Researcher: The site on CopC, a periplasmic copper homeostasis protein from Alphaproteobacteria, mixes greasy side chains with charged ones. How does a nanobody cover the first kind while accommodating the second?

Target sequence: MRRVFVSAAAALLVVAGAANAHPKLVSATPATNATVAKPARVTLRFSEKLMPKFSGADLMMTGMNGMKHAPMKVASAATVAPDGRTLVITPKSPLGAGTYSVAWHVVSADTHRITGNHAFAVK

Starting nanobody: QVQLVESGGGLVQAGGSLRLSCAASGRTSSLKLVGWFRQAQGKEREFVATILLKLGLTYYTNSVKGRFTISRDDATNTVYLQMNSLKPEDTAIYYCAAPEKLGDLNPDEAGDYAYWGQGTQVTVSS

Predicted complex (target, then binder):
């Protein structure tokens, strides 16, 4: 009695990339809605290369002591990292405890523009 | 290959206005960005303004913000630089330029531009 194991696992990896349609936010530090201690910066990595002069962000504090308030702009600089794909937001002073949002906009090298928000908290 | 030709320079009194034109010809379908630069006598070429043609996004050097406006006419493959409230320090030869590709382009770096016009003189008298 012969057992024939036919394991034909044809994993067809369909790369369903919307090729060059829009840059997408791929990852962030701090992670979305994470609570972290004293982050030195916020990093936002995108699926495509960015044009630095047409890409940027504003950092806002949105709440304190468990209470939301109107967004208040926090002094920061936004730059594109040497990899050409990561927007780095560096606060000019250490961030206090509270909730924050980054309002970002990026333009890819193939001239697609998107905007978004990224939220996190500092403990 | 893209060819760029500037026009519209001249003599104007301080406080006056001029509009420069940059007419593009050749393989204009590959043209994605146009920058304006200027060079005063005895000085290095400096960045003035740029336009990302597809999106209409603009970027200006600080000394011209609020006074100069870069724009485009896609029907004629022409980019304009409207210069208002002109000052004697705006006196220079003005050049339009375009990069070969957008890749790692720094729009305010002249070395990243591959195609250049021959320039048009702007003279602002006091």
């Amino acid at each position: 009695m012969r057992r024939v194991f036919v394991s034909a696992a044809a994993a067809l990896l369909v790369v369903a990339g919307a090729a060059n349609a829009h840059p997408k936010l791929v990852s962030a530090t701090p992670a979305t809605n994470a609570t972290v201690a004293k982050p030195a910066r916020v990093t936002l990595r995108f699926s495509e290369k960015l044009m630095p002069k047409f890409s940027g962000a504003d950092l806002m504090m949105t709440g304190m002591n468990g209470m939301k308030h109107a967004p208040m702009k926090v002094a920061s600089a936004a730059t594109v990292a040497p990899d050409g794909r990561t927007l780095v937001i560096t606060p000019k002073s250490p961030l206090g405890a509270g909730t924050y949002s980054v309002a970002w906009h990026v333009v890819s090298a193939d001239t697609h523009r998107i905007t978004g928000n990224h939220a996190f908290a500092v403990k | 290959q893209v060819q760029l030709v500037e026009s519209g320079g001249g003599l104007v009194q301080a406080g006056g206005s001029l509009r420069l034109s940059c007419a593009a010809s050749g393989r204009t379908s590959s043209l994605k960005l146009v920058g304006w630069f200027r060079q005063a006598q005895g000085k290095e070429r400096e960045f003035v303004a740029t336009i990302l043609l597809k999106l209409g996004l603009t970027y200006y050097t600080n000394s011209v913000k609020g006074r100069f406006t870069i724009s485009r006419d896609d029907a004629t493959n022409t980019v304009y630089l409207q210069m208002n409230s002109l000052k004697p320090e705006d006196t220079a030869i003005y050049y339009c330029a375009a990069p070969e590709k957008l890749g790692d382009l720094n729009p305010d770096e002249a070395g990243d531009y591959a195609y250049w016009g021959q320039g048009t003189q702007v003279t602002v008298s006091s």

Modeller: Every structure and outcome here is a prediction, with no measured affinity behind it. Numbering runs sequentially along each chain, with no antibody scheme. The site spans target loop residues K49, M51, K53, F54, A109 and D110, and strand residues V107, T111, H112 and R113. The nanobody meets it with CDR2 and CDR3.

Researcher: What does G to I at position 103, in CDR3, do?

Modeller: Computed binding goes up. Glycine only grazes the target's A109, whereas isoleucine rests against it, probably burying more nonpolar surface. This mutant becomes the working design.

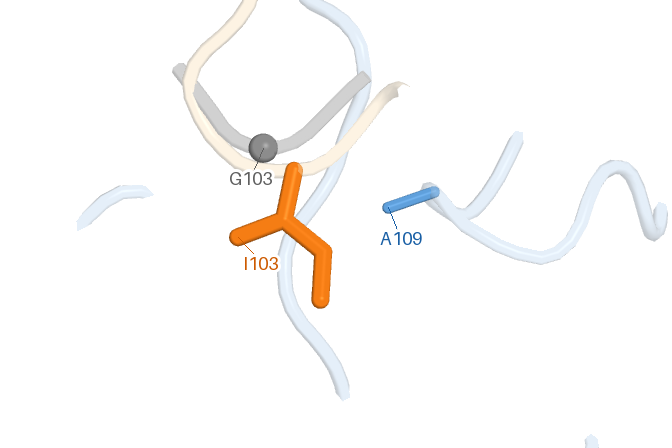
G to I at position 103 beside target A109, with the old side chain gray, the new one orange and target residues blue. Here and below, any dashes link polar atoms that lie close in one sampled model; some don't hold up in repeat predictions, and the text doesn't count them.

Researcher: And V to M at position 34, in CDR1?

Modeller: The calculation has no preference, so valine stays. Neither residue keeps steady contact with the target. Elsewhere, binder L102 gains target A109 while binder L52 loses target T111.

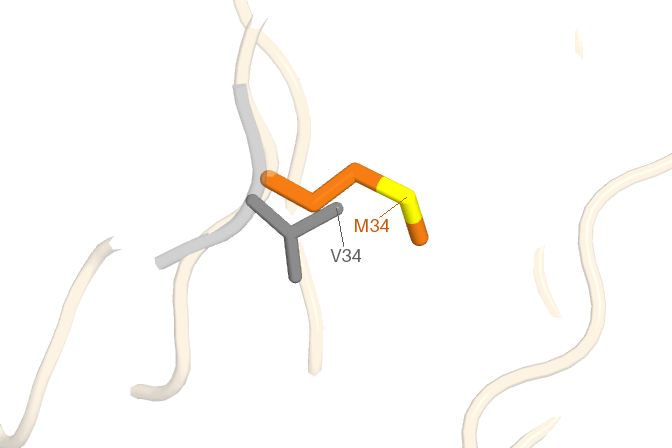
V to M at position 34, with no target residue close enough to be drawn.

Researcher: What about reversing a CDR3 charge, D to K at position 104?

Modeller: The modelled interaction gets weaker. Aspartate forms a salt bridge with target K49, which the new lysine hardly reaches. Losing that attraction is the likely cost, and aspartate is kept.

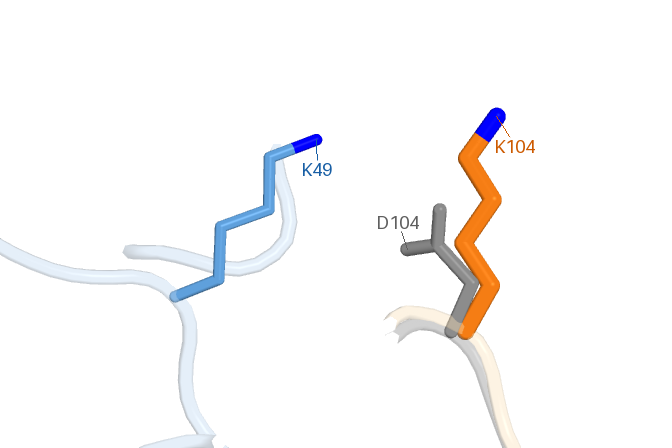
D to K at position 104, with target K49.

Researcher: How does L to Y at position 57, in CDR2, fare?

Modeller: It underperforms badly in silico and is dropped. Leucine lies against target F54. Tyrosine keeps that contact, reaches target V107 and R113, and hydrogen-bonds to R113. These gains don't explain the result, though the bulky ring may force a less favorable fit.

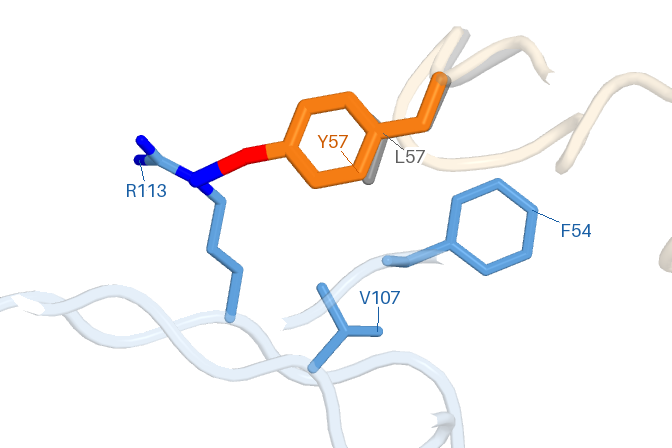
L to Y at position 57, with target F54, V107 and R113 and the old binder laid onto the new pose.

Researcher: Suppose CDR2 loses a hydroxyl, with Y to F at position 59?

Modeller: Computed binding holds about level. Tyrosine leans on target K53 and hydrogen-bonds to it, while phenylalanine only leans on it. That bond seems dispensable, but the working design keeps tyrosine.

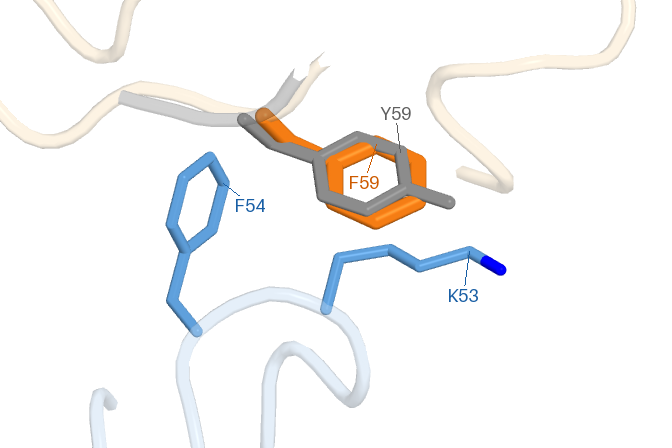
Y to F at position 59, with target K53 and F54.

Researcher: What happens with L to Q at position 55, also in CDR2?

Modeller: It is strongly disfavored by the calculation. Leucine sits against the target's V107, and with glutamine the nanobody can't be placed reliably. A polar amide is probably a poor partner for that valine, and leucine stays.

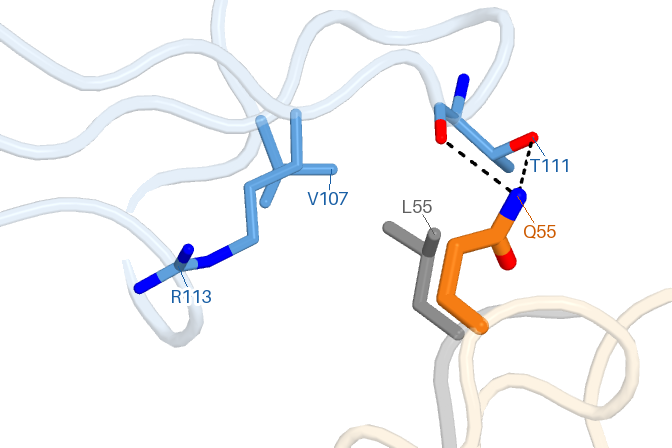
L to Q at position 55, with target V107, T111 and R113.

Researcher: And shortening a CDR2 side chain, L to V at position 52?

Modeller: The modelled interaction is essentially unchanged. Leucine touches target M51, F54 and T111, and valine gives up M51. Binder L55 picks up target T111 and binder L102 picks up target A109, which may compensate. The mutation isn't carried forward.

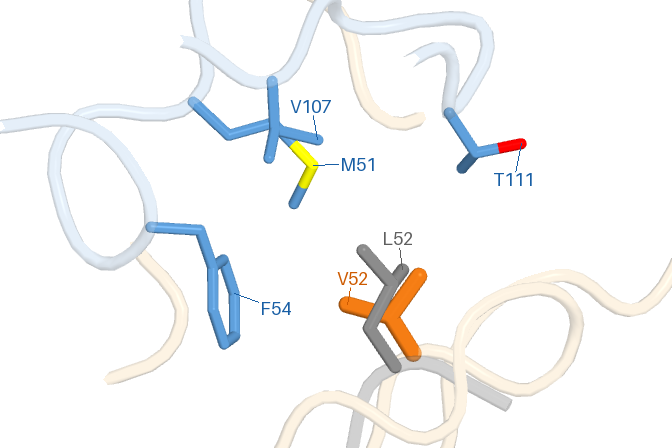
L to V at position 52, with target M51, F54, V107 and T111.

Researcher: What of L to D at position 57?

Modeller: It performs much like the working design in silico, so leucine remains. Aspartate still touches target F54 and adds a salt bridge to target R113. Binder L55 gains target T111 and R113, while binder L52 loses T111. The bridge may merely repay the cost of shedding water from a charge. Given the tyrosine result, size may matter more here than polarity.

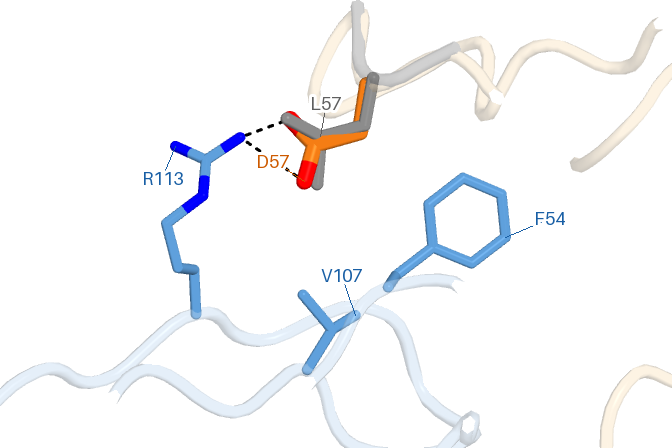
L to D at position 57, with target F54, V107 and R113.

Researcher: How about L to S at position 55?

Modeller: Computed binding goes down sharply, and the mutant is set aside. No dependable arrangement of the complex emerges. Small, polar serine presumably can't replace leucine's hydrophobic cover over the target's V107.

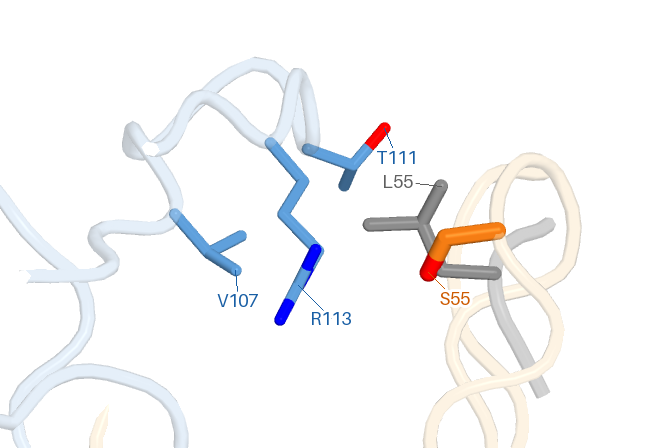
L to S at position 55, with target V107, T111 and R113.

Researcher: What does L to H at position 33, in CDR1, do?

Modeller: This mutant underperforms in silico and isn't kept. Leucine only brushes target M51 and F54, and histidine has no lasting target contact. Binder L102 also loses target M51, and binder D104 loses its salt bridge to target K49. That suggests L33 helps hold CDR3 in position.

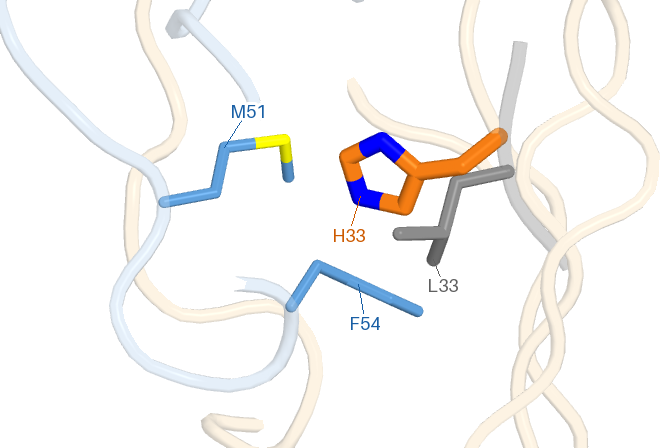
L to H at position 33, with target M51 and F54.

Researcher: And L to R at position 55?

Modeller: The modelled interaction gets much weaker, so leucine stays. Its contact with the target's V107 gives way to an uncertain placement of the whole nanobody. Arginine, glutamine and serine differ in size and charge but are all polar, so lost hydrophobic contact is the simplest shared explanation.

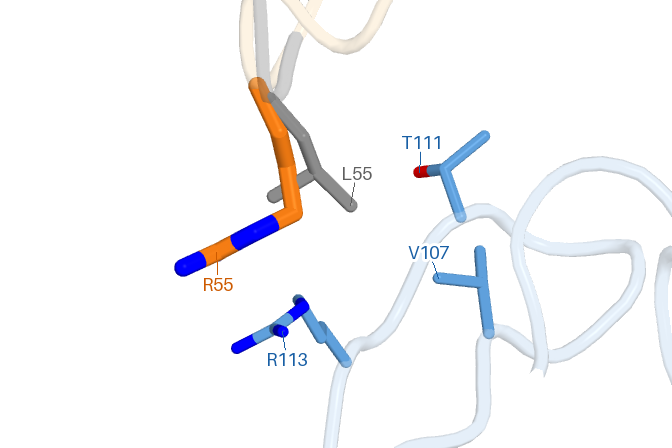
L to R at position 55, with target V107, T111 and R113.

Researcher: What about D to L at position 104?

Modeller: The calculation disfavors it, and aspartate is retained. The salt bridge to target K49 becomes a glancing contact. Since neutral leucine and positive lysine both fall short, the missing negative charge probably matters, beyond any repulsion.

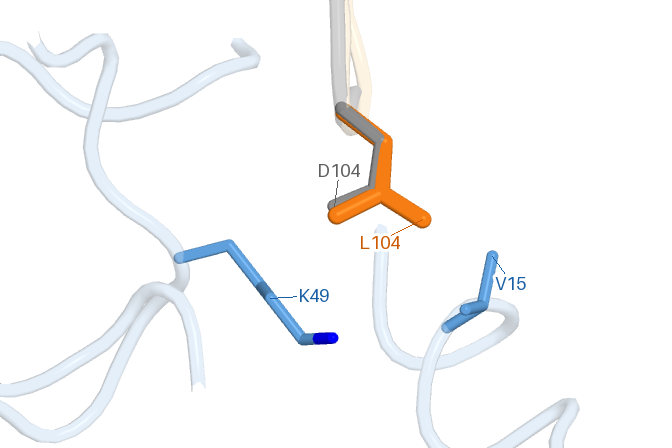
D to L at position 104, with target V15 and K49 and the old binder laid onto the new pose.

Researcher: How does Y to Q at position 59 compare?

Modeller: Computed binding barely moves. In place of tyrosine's contacts with target K53, glutamine hydrogen-bonds to that residue's backbone and lies against target F54. The position seems to accept either a ring or an amide, and tyrosine stays.

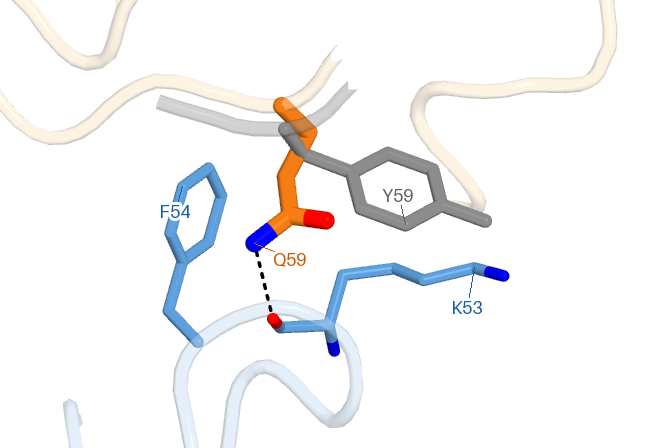
Y to Q at position 59, with target K53 and F54.

Researcher: And P to V at position 107, in the nanobody's CDR3?

Modeller: It outperforms the working design in silico and replaces it, with I103 carried along. Proline and valine both rest on target K53, so the contacts don't account for the gain. Removing proline's backbone constraint may let the loop settle better.

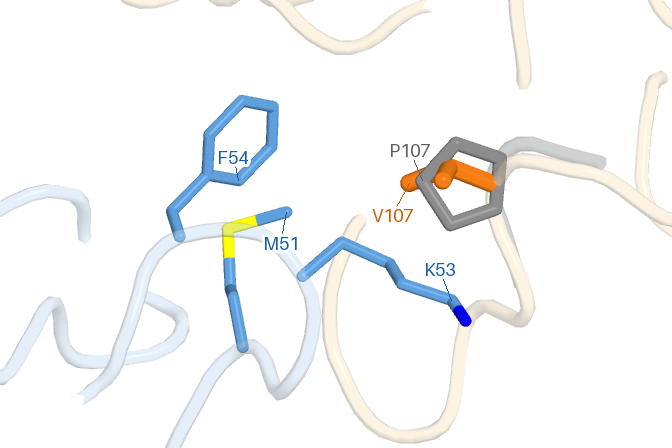
P to V at binder position 107, with target M51, K53 and F54.

Researcher: What follows from I to L at position 103?

Modeller: The calculation finds little to choose between them. Leucine keeps isoleucine's contact with target A109 and also reaches target K49. Either aliphatic shape appears to serve, and isoleucine remains.

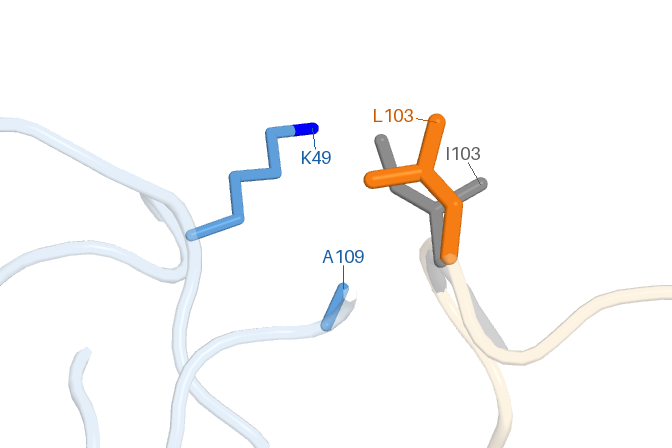
I to L at position 103, with target K49 and A109.

Researcher: What about T to D at position 58, in CDR2?

Modeller: The modelled interaction stays about as strong, and the mutation isn't adopted. Both residues only skim target F54, so the added charge probably has little to act on.

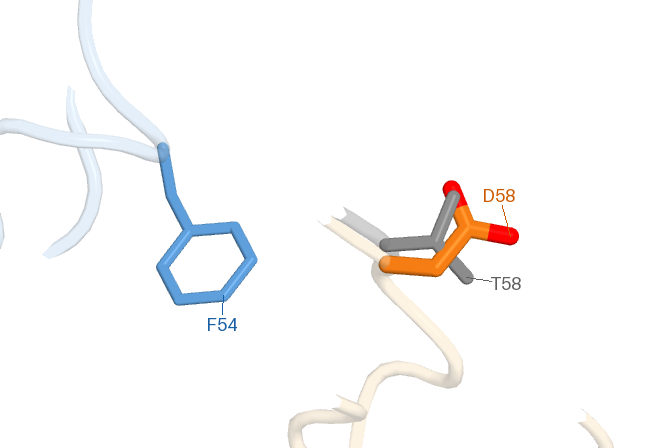
T to D at position 58, with target F54.

Researcher: And L to V at position 102, in CDR3?

Modeller: Computed binding goes down, so leucine is kept. It lies against target M51, whereas the shorter valine touches target A109 instead. Leucine's reach to the methionine appears to be worth more.

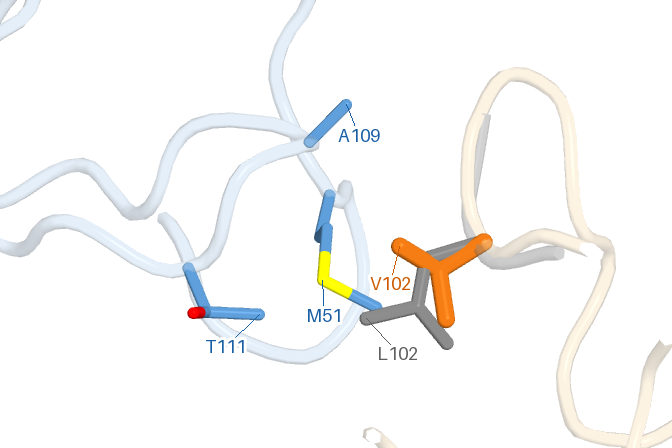
L to V at position 102, with target M51, A109 and T111.

Researcher: Which design comes out best overall?

Modeller: The one combining G to I at position 103 with P to V at position 107. It far outperforms the starting nanobody in silico, although its predicted interface is only moderately certain.

Final nanobody: QVQLVESGGGLVQAGGSLRLSCAASGRTSSLKLVGWFRQAQGKEREFVATILLKLGLTYYTNSVKGRFTISRDDATNTVYLQMNSLKPEDTAIYYCAAPEKLIDLNVDEAGDYAYWGQGTQVTVSS

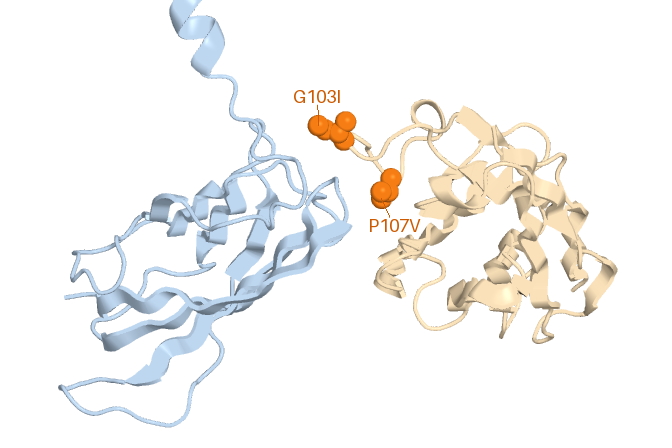
The whole final complex, with the target pale blue, the binder pale orange and the side chains that differ from the start as orange spheres.

Researcher: So what does this target want from a binder?

Modeller: The predictions favor hydrophobic contact supported by a well-placed negative charge. In CDR2, that means L55 against the target's V107, with leucine or valine at position 52 over target F54 and T111. In CDR3, they favor L102 reaching target M51, isoleucine or leucine at position 103 on target A109, and D104 paired with target K49. At binder position 107, valine is preferred to proline beside target K53. Binder L33 seems worth keeping as support, while positions 34, 58 and 59 tolerate the replacements tried.

The calculation argues against polar residues at binder position 55, tyrosine at 57, histidine at 33, valine at 102 and losing the acid at 104. Extra contacts alone, even a hydrogen bond or salt bridge to target R113, don't ensure stronger predicted binding.